Shaping a minibinder for D-aminoacyl-tRNA deacylase

The starting design is a 63-residue minibinder that rests its first helix against D-aminoacyl-tRNA deacylase and pairs its third strand with one of the enzyme's strands. All structures here are models, and every binding outcome is a prediction drawn from them.

Target: MIALIQRVTRASVTVEDEVTGKIGPGLLVLLGVEKEDDEQKANRLCERVLGYRIFSDADGKMNLNVQQAGGSVLVVSQFTLAADTERGMRPSFSGGAAPDRAQALYEYFVERCRQQAINTQTGRFAADMQVELVNDGPVTFWLQV

Starting binder: RERYSFVELLLLLLSFTDPEEVREFLKDNGGEFRDPDSGSEVIATYDEEDRSFRLVFRNRYYR

Predicted structure:
């Protein structure tokens, strides 16, 4: 399971001119669900995403995770992450899970984030989504379990 | 007219540490990119006041 995380000052998802999810400061989480993913991998990835120390503390050092920084998360399904692992690992678009499996694990991941008492906003799985973000520095990580 | 996958473009734009590099990249390539795999468009704009970029993309999984 893959999470491409981007620190943002704001981000949003719009479907047919309706905003489905919007955050201020926090993380845009682009989630790719792979064929062999399960709930255990989703739990572990959620822990890594929410625990990743990429927010500045009072001394300007990146010692805080998103929860400690009081940020929000916007979780967006991005099937091309599973297909675009070809940079030395998976050269084919067949790496992604089937739609029903991908949706179930995406919703499971979102619920795990909400259970950590963090403001969790979402896109709409498999919709024609317009995703907007404004980056907050060059803080981007590819997390994979 | 460079063509990038969405992931390649996102990683490239987010890797620039100098606002001048982002601005020159967008100037040389335009602010509109097509994902060759999905045919989706990515629009990138640079905000010189905030020294940030705004990225808008369409995510189309099922047709």
């Amino acid at each position: 399971m893959i999470a491409l995380i981007q620190r943002v000052t704001r981000a949003s998802v719009t479907v047919e001119d309706e905003v489905t999810g919007k955050i201020g400061p926090g993380l845009l989480v682009l989630l790719g669900v792979e064929k062999e993913d399960d709930e255990q991998k989703a739990n572990r990835l959620c822990e890594r995403v929410l625990g990743y120390r990429i927010f500045s503390d009072a001394d300007g050092k990146m010692n805080l995770n998103v929860q400690q920084a009081g940020g929000s998360v916007l979780v967006v399904s991005q099937f091309t992450l599973a297909a675009d692992t070809e940079r030395g690992m998976r050269p084919s678009f067949s790496g992604g899970a089937a739609p029903d499996r991908a949706q179930a694990l995406y919703e499971y991941f979102v619920e795990r984030c909400r259970q950590q008492a963090i403001n969790t906003q979402t896109g709409r799985f498999a919709a024609d989504m317009q995703v907007e973000l404004v980056n907050d520095g060059p803080v981007t990580f590819w997390l994979q379990v | 007219r460079e063509r990038y996958s969405f992931v390649e473009l996102l990683l490239l734009l987010l890797s620039f540490t100098d606002p001048e590099e982002v601005r020159e990249f967008l100037k040389d390539n335009g602010g509109e990119f097509r994902d060759p795999d999905s045919g989706s468009e990515v629009i990138a704009t640079y905000d010189e006041e905030d020294r940030s970029f705004r990225l808008v993309f369409r995510n189309r999984y099922y047709r």

Are L14F and L55K predicted to enhance binding, harm it or leave it alone? Helix residue L14 touches the target's Q6 and T140, while L55 pairs with target L133. They harm it badly, leaving no reliable pose. Extra bulk at 14 or charge at 55 could be responsible.

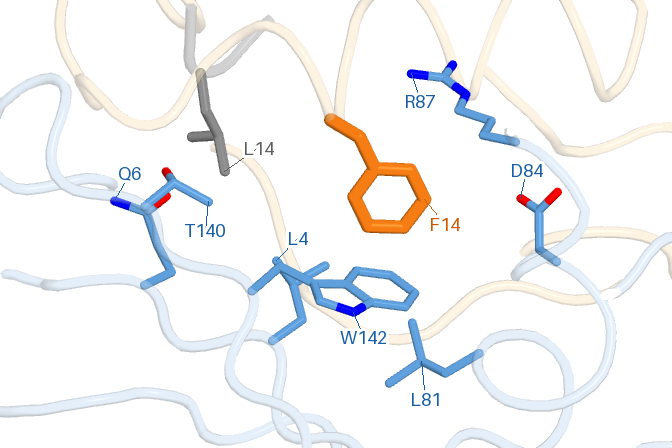
L14F overlaid on the earlier pose near target Q6 and T140, with the old side chain gray, the new orange and the target blue. Here and below, any dashes link polar atoms that lie close in one sampled model; the text goes by what most predictions agree on, which may be fewer bonds.

Is E8D with F53H neutral for predicted binding? E8 forms a salt bridge with target R87, and F53 pairs with target N135. Yes, roughly, so the starting design stays. The shorter D8 only grazes R87, and the binder shifts so that H53 pairs with L133, perhaps offsetting that loss.

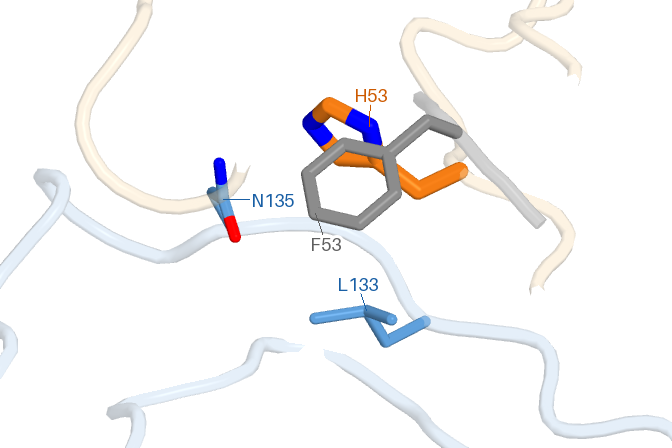
F53H by target L133 and N135, with the old binder overlaid on the new pose.

Would F6L, L14P and F57Q improve, impair or maintain modelled binding? Besides L14's contacts, F6 meets target Q78, and F57 meets target L30 and V131. They impair it severely, and no convincing pose emerges. Proline can disrupt a helix, and glutamine suits a greasy pocket poorly.

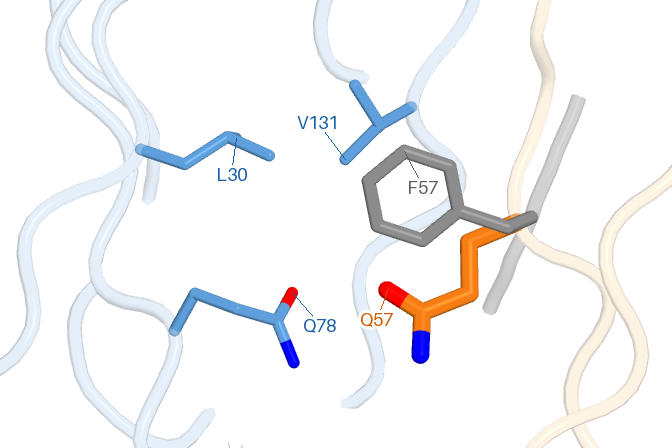
F57Q overlaid on the earlier pose near target L30, Q78 and V131.

Which way does predicted affinity move with L14H and R54E? L14 lies against target Q6 and T140, and R54 forms a salt bridge with target E132. Sharply downward, with no dependable pose. Glutamate may repel E132, and histidine may be too polar for position 14.

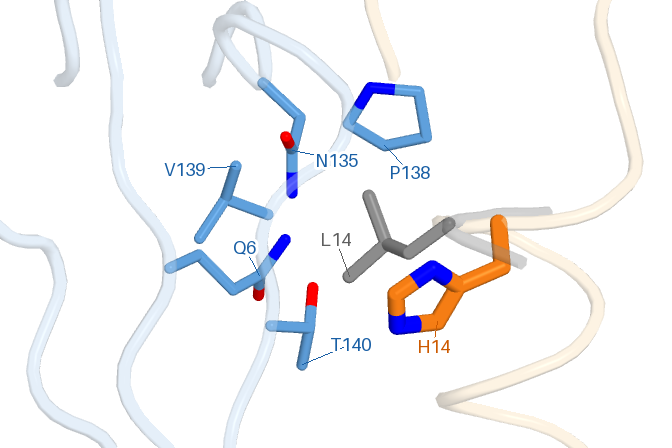
L14H near target Q6, N135 and T140.

How would you classify the predicted effect of V7A and F53L? V7 touches target L81 and D84, and F53 lies along target N135. Enhancing, and this becomes the best design so far. A7 meets D84 and W142, and the strand slides so that L53 pairs with target L133 and L55 with V131. The smaller side chains may together permit a snugger fit.

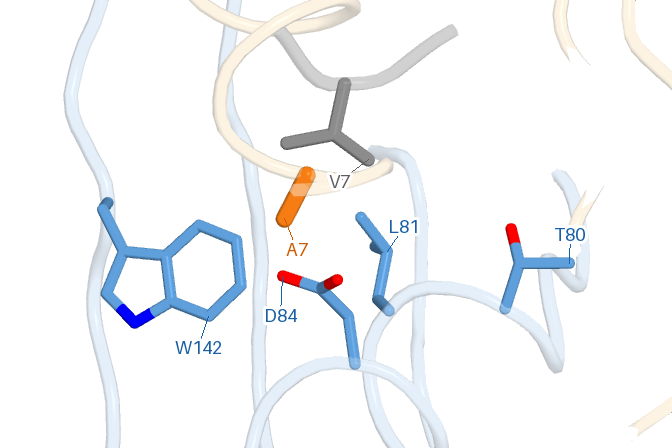
V7A among target L81, D84 and W142.

Are L53I, L55I and N59D neutral in the model? The leucines pair with target L133 and V131, and N59 hydrogen-bonds through its backbone to target D128. No, they are detrimental. The strand slips back, putting I53 at N135 and I55 at L133, while D59 bonds to target Q78. That original alignment seems less favorable.

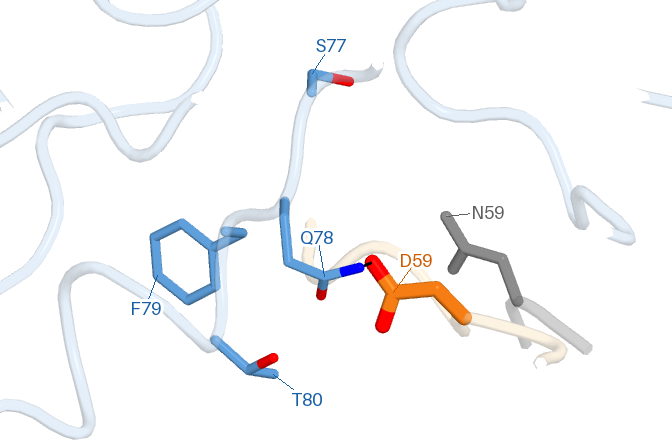
N59D near target Q78, with the old binder overlaid on the new pose.

What is your estimate for L14H with Y62K? L14 now nestles against target L4, Q6 and L133, and Y62 against target F79, P99, A102, F125 and A126. Binding is predicted to suffer greatly, with no settled pose. Both substitutions put polar groups into largely hydrophobic surroundings, so either could be responsible.

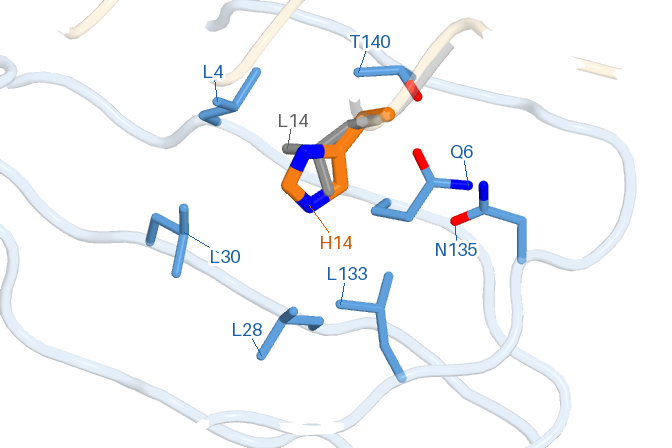
L14H among target L4, Q6 and L133.

Where does computed affinity go with S52W, which replaces a serine hydrogen-bonded to target E132? Downward. Tryptophan reaches target R10, E132, L133 and V134, but the hydrogen bond goes, as do contacts elsewhere with target F79 and Q78. Its bulk may nudge the binder out of place.

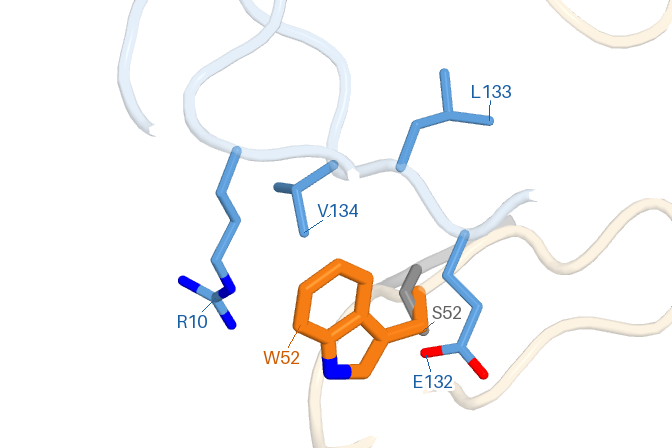
S52W beside target R10, E132 and V134.

Are F6I and Y61G predicted to be enhancing, neutral or detrimental? F6 leans on target T80, and Y61 on target F79. About neutral, and neither is kept. I6 still touches T80, while G61 has no lasting contact. Both could be harmless, or their effects could cancel.

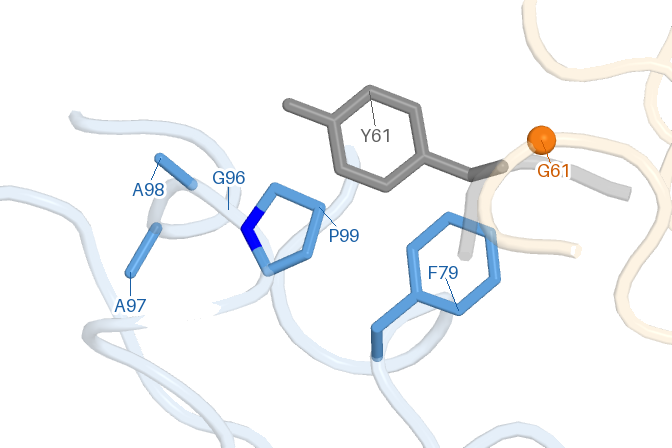
Y61G near target F79 and P99.

Is L14R with F16L a neutral change? L14 sits by target L4, Q6 and L133, while F16 just brushes target N135 and P138. No, predicted binding is far poorer, with no trustworthy pose. Burying arginine's charge is the likelier problem, given how little F16 touches.

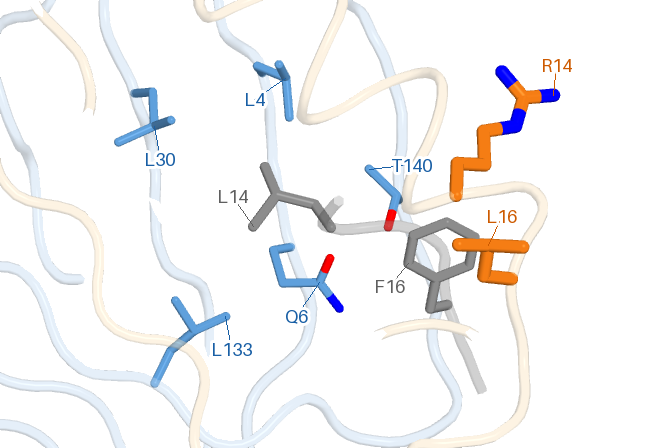
L14R and F16L overlaid on the earlier pose near target L4, Q6 and L133.

Would E24R, D50R and S52V improve, impair or maintain modelled binding? E24 makes no regular contact, D50 sits near the like-charged target E132, and S52 hydrogen-bonds to it. They improve it, and all carry forward. V52 and the binder's R54 now rest against E132, while R24 stays clear of the target. Removing the acid at 50 may help, although R50 meets a like charge of its own in target R10.

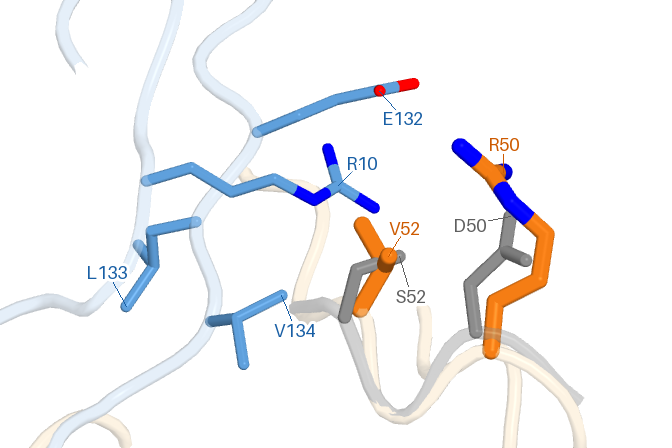
S52V and D50R near target R10 and E132.

Which direction does predicted affinity take with F6I alone, at the contact with target T80? Upward, making this the best design so far. I6 keeps that contact, while the binder's A7 gains target L81, F57 trades target Q78 for L30, and S5 bonds to target D84. The smaller side chain may let the helix settle. Y61G could have masked this earlier, though the background also differed.

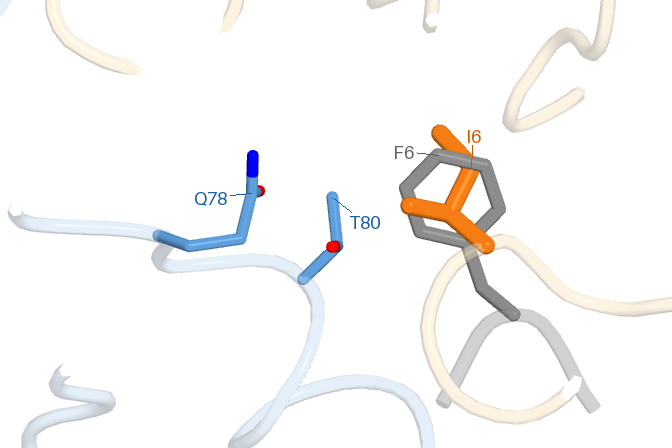
F6I beside target Q78 and T80.

How would you classify D35H, R54H and L55E? D35 has no stable contact, R54 lies across target Q130 and E132, and L55 pairs with target V131. Strongly detrimental by prediction, with no reliable pose. A charge at 55 may unsettle the paired strand, and histidine lacks arginine's reach.

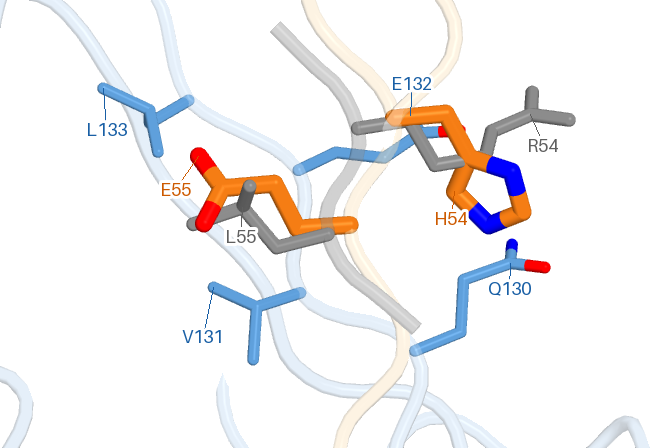
L55E and R54H overlaid on the earlier pose along target Q130 to L133.

Is V56N neutral, given that V56 only skims target M129 and Q130? Yes, predicted binding is about the same, and valine stays. N56 contacts Q130, while small gains and losses elsewhere appear to balance.

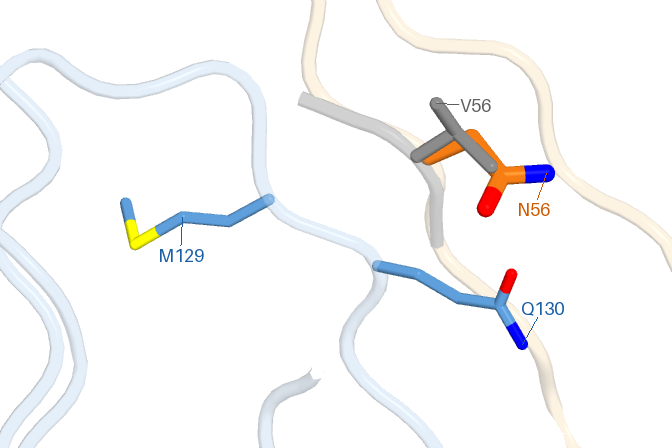
V56N beside target M129 and Q130.

What is your estimate for R54H and L55H, at the residues meeting target Q130, E132 and V131? Modelled binding is heavily impaired, and the pose becomes uncertain. Every polar replacement for L55 has accompanied such a loss, but so has every replacement for R54, so their effects cannot be separated.

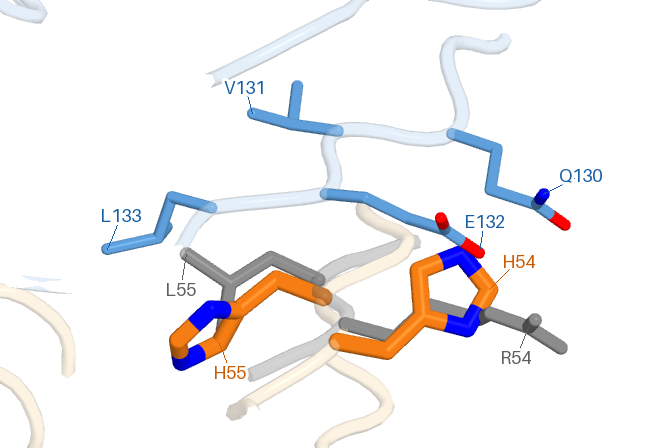
R54H and L55H overlaid on the earlier pose along target Q130 to L133.

Which way does computed affinity move with D37G, S38M and Y62D? D37 touches target F93, S38 touches target F79, and Y62 covers the patch around target F79 and F125. Steeply downward. M38 still reaches F79 and G37 grazes F93, but D62 loses its hold entirely. Giving up the aromatic ring probably costs most.

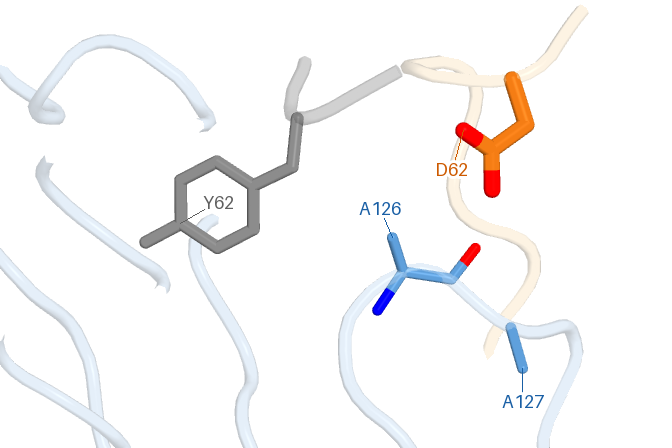
Y62D near target A126 and A127, with the old binder overlaid on the new pose.

Are T17P and S40D predicted to enhance binding, harm it or leave it alone? T17 rests on target P138, and S40 on target F79. They enhance it, and both are kept. P17 scarcely reaches P138, D40 meets target T80, and the binder's F57 and N59 gain target Q78 and A127. Proline may stiffen its loop, though the contacts give no clear explanation.

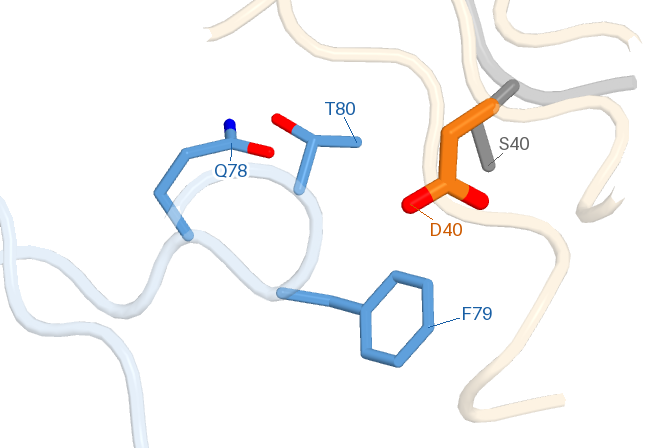
S40D near target F79 and T80.

Are P17S, F57P and R58Q neutral? P17 lightly touches target P138, F57 sits among target L30, V76, Q78 and V131, and R58 meets target D128. No, predicted binding drops sharply, leaving no credible pose. Proline at 57 removes both the ring and the backbone NH available for pairing with target M129, making it the leading suspect.

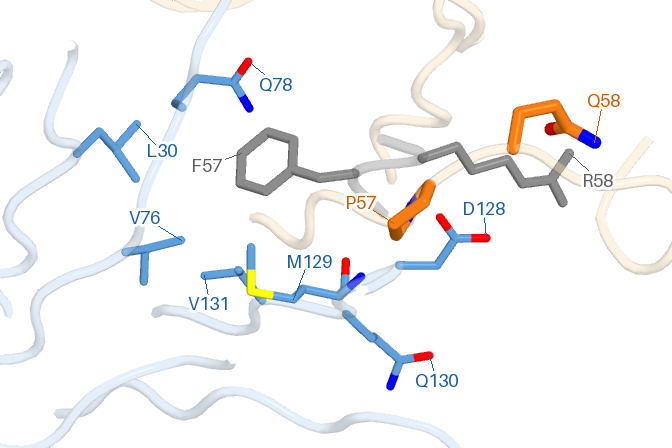
F57P and R58Q overlaid on the earlier pose near target L30, V76 and D128.

Would S5T and P36E improve, impair or maintain modelled binding? Neither loop residue touches the target consistently. They impair it. The replacements make no steady contacts either, so the interface does not explain the decline.

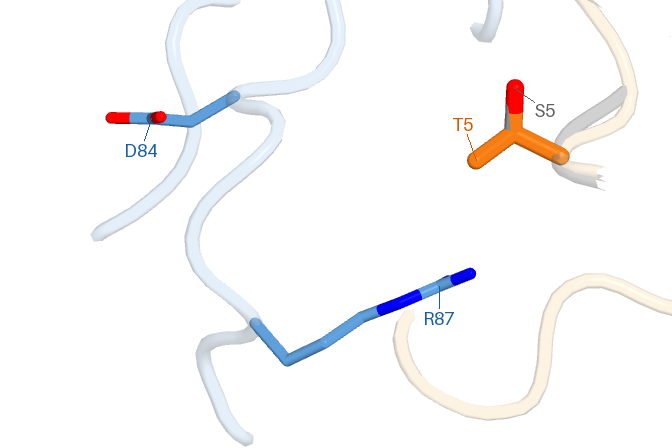
S5T near target D84 and R87.

The best design overall is the one that added T17P and S40D, and it also carries F6I, V7A, E24R, D50R, S52V and F53L. It is predicted to bind far better than the start, with a confidently modelled interface.

Final binder: RERYSIAELLLLLLSFPDPEEVRRFLKDNGGEFRDPDSGDEVIATYDEERRVLRLVFRNRYYR

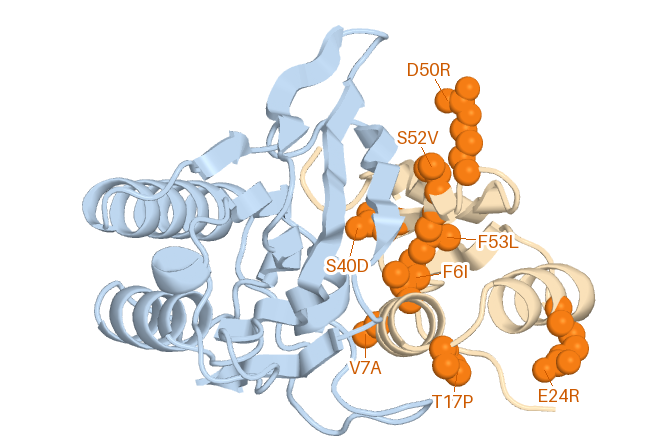
The final complex, with the target pale blue, the binder pale orange and changed side chains as orange spheres.

The predictions favor a binder strand that pairs L53, L55 and F57 with the target's L133, V131 and M129. They favor hydrophobic side chains at those binder positions, a long positive one at 54 beside target E132, and valine over bulky tryptophan at 52. In the binder's tail, aromatic Y62 covers the target's F79 and F125 patch, and R60 and R63 form salt bridges with target D128.

On the binder's helix, the predictions favor isoleucine at 6 against target T80, a small residue at 7 by target L81 and W142, and leucine at 14 against target L4, Q6 and L133. They disfavor replacing L14, putting polar residues at 55, or losing the rings at 57 and 62, although each of those warnings comes from designs with several substitutions at once.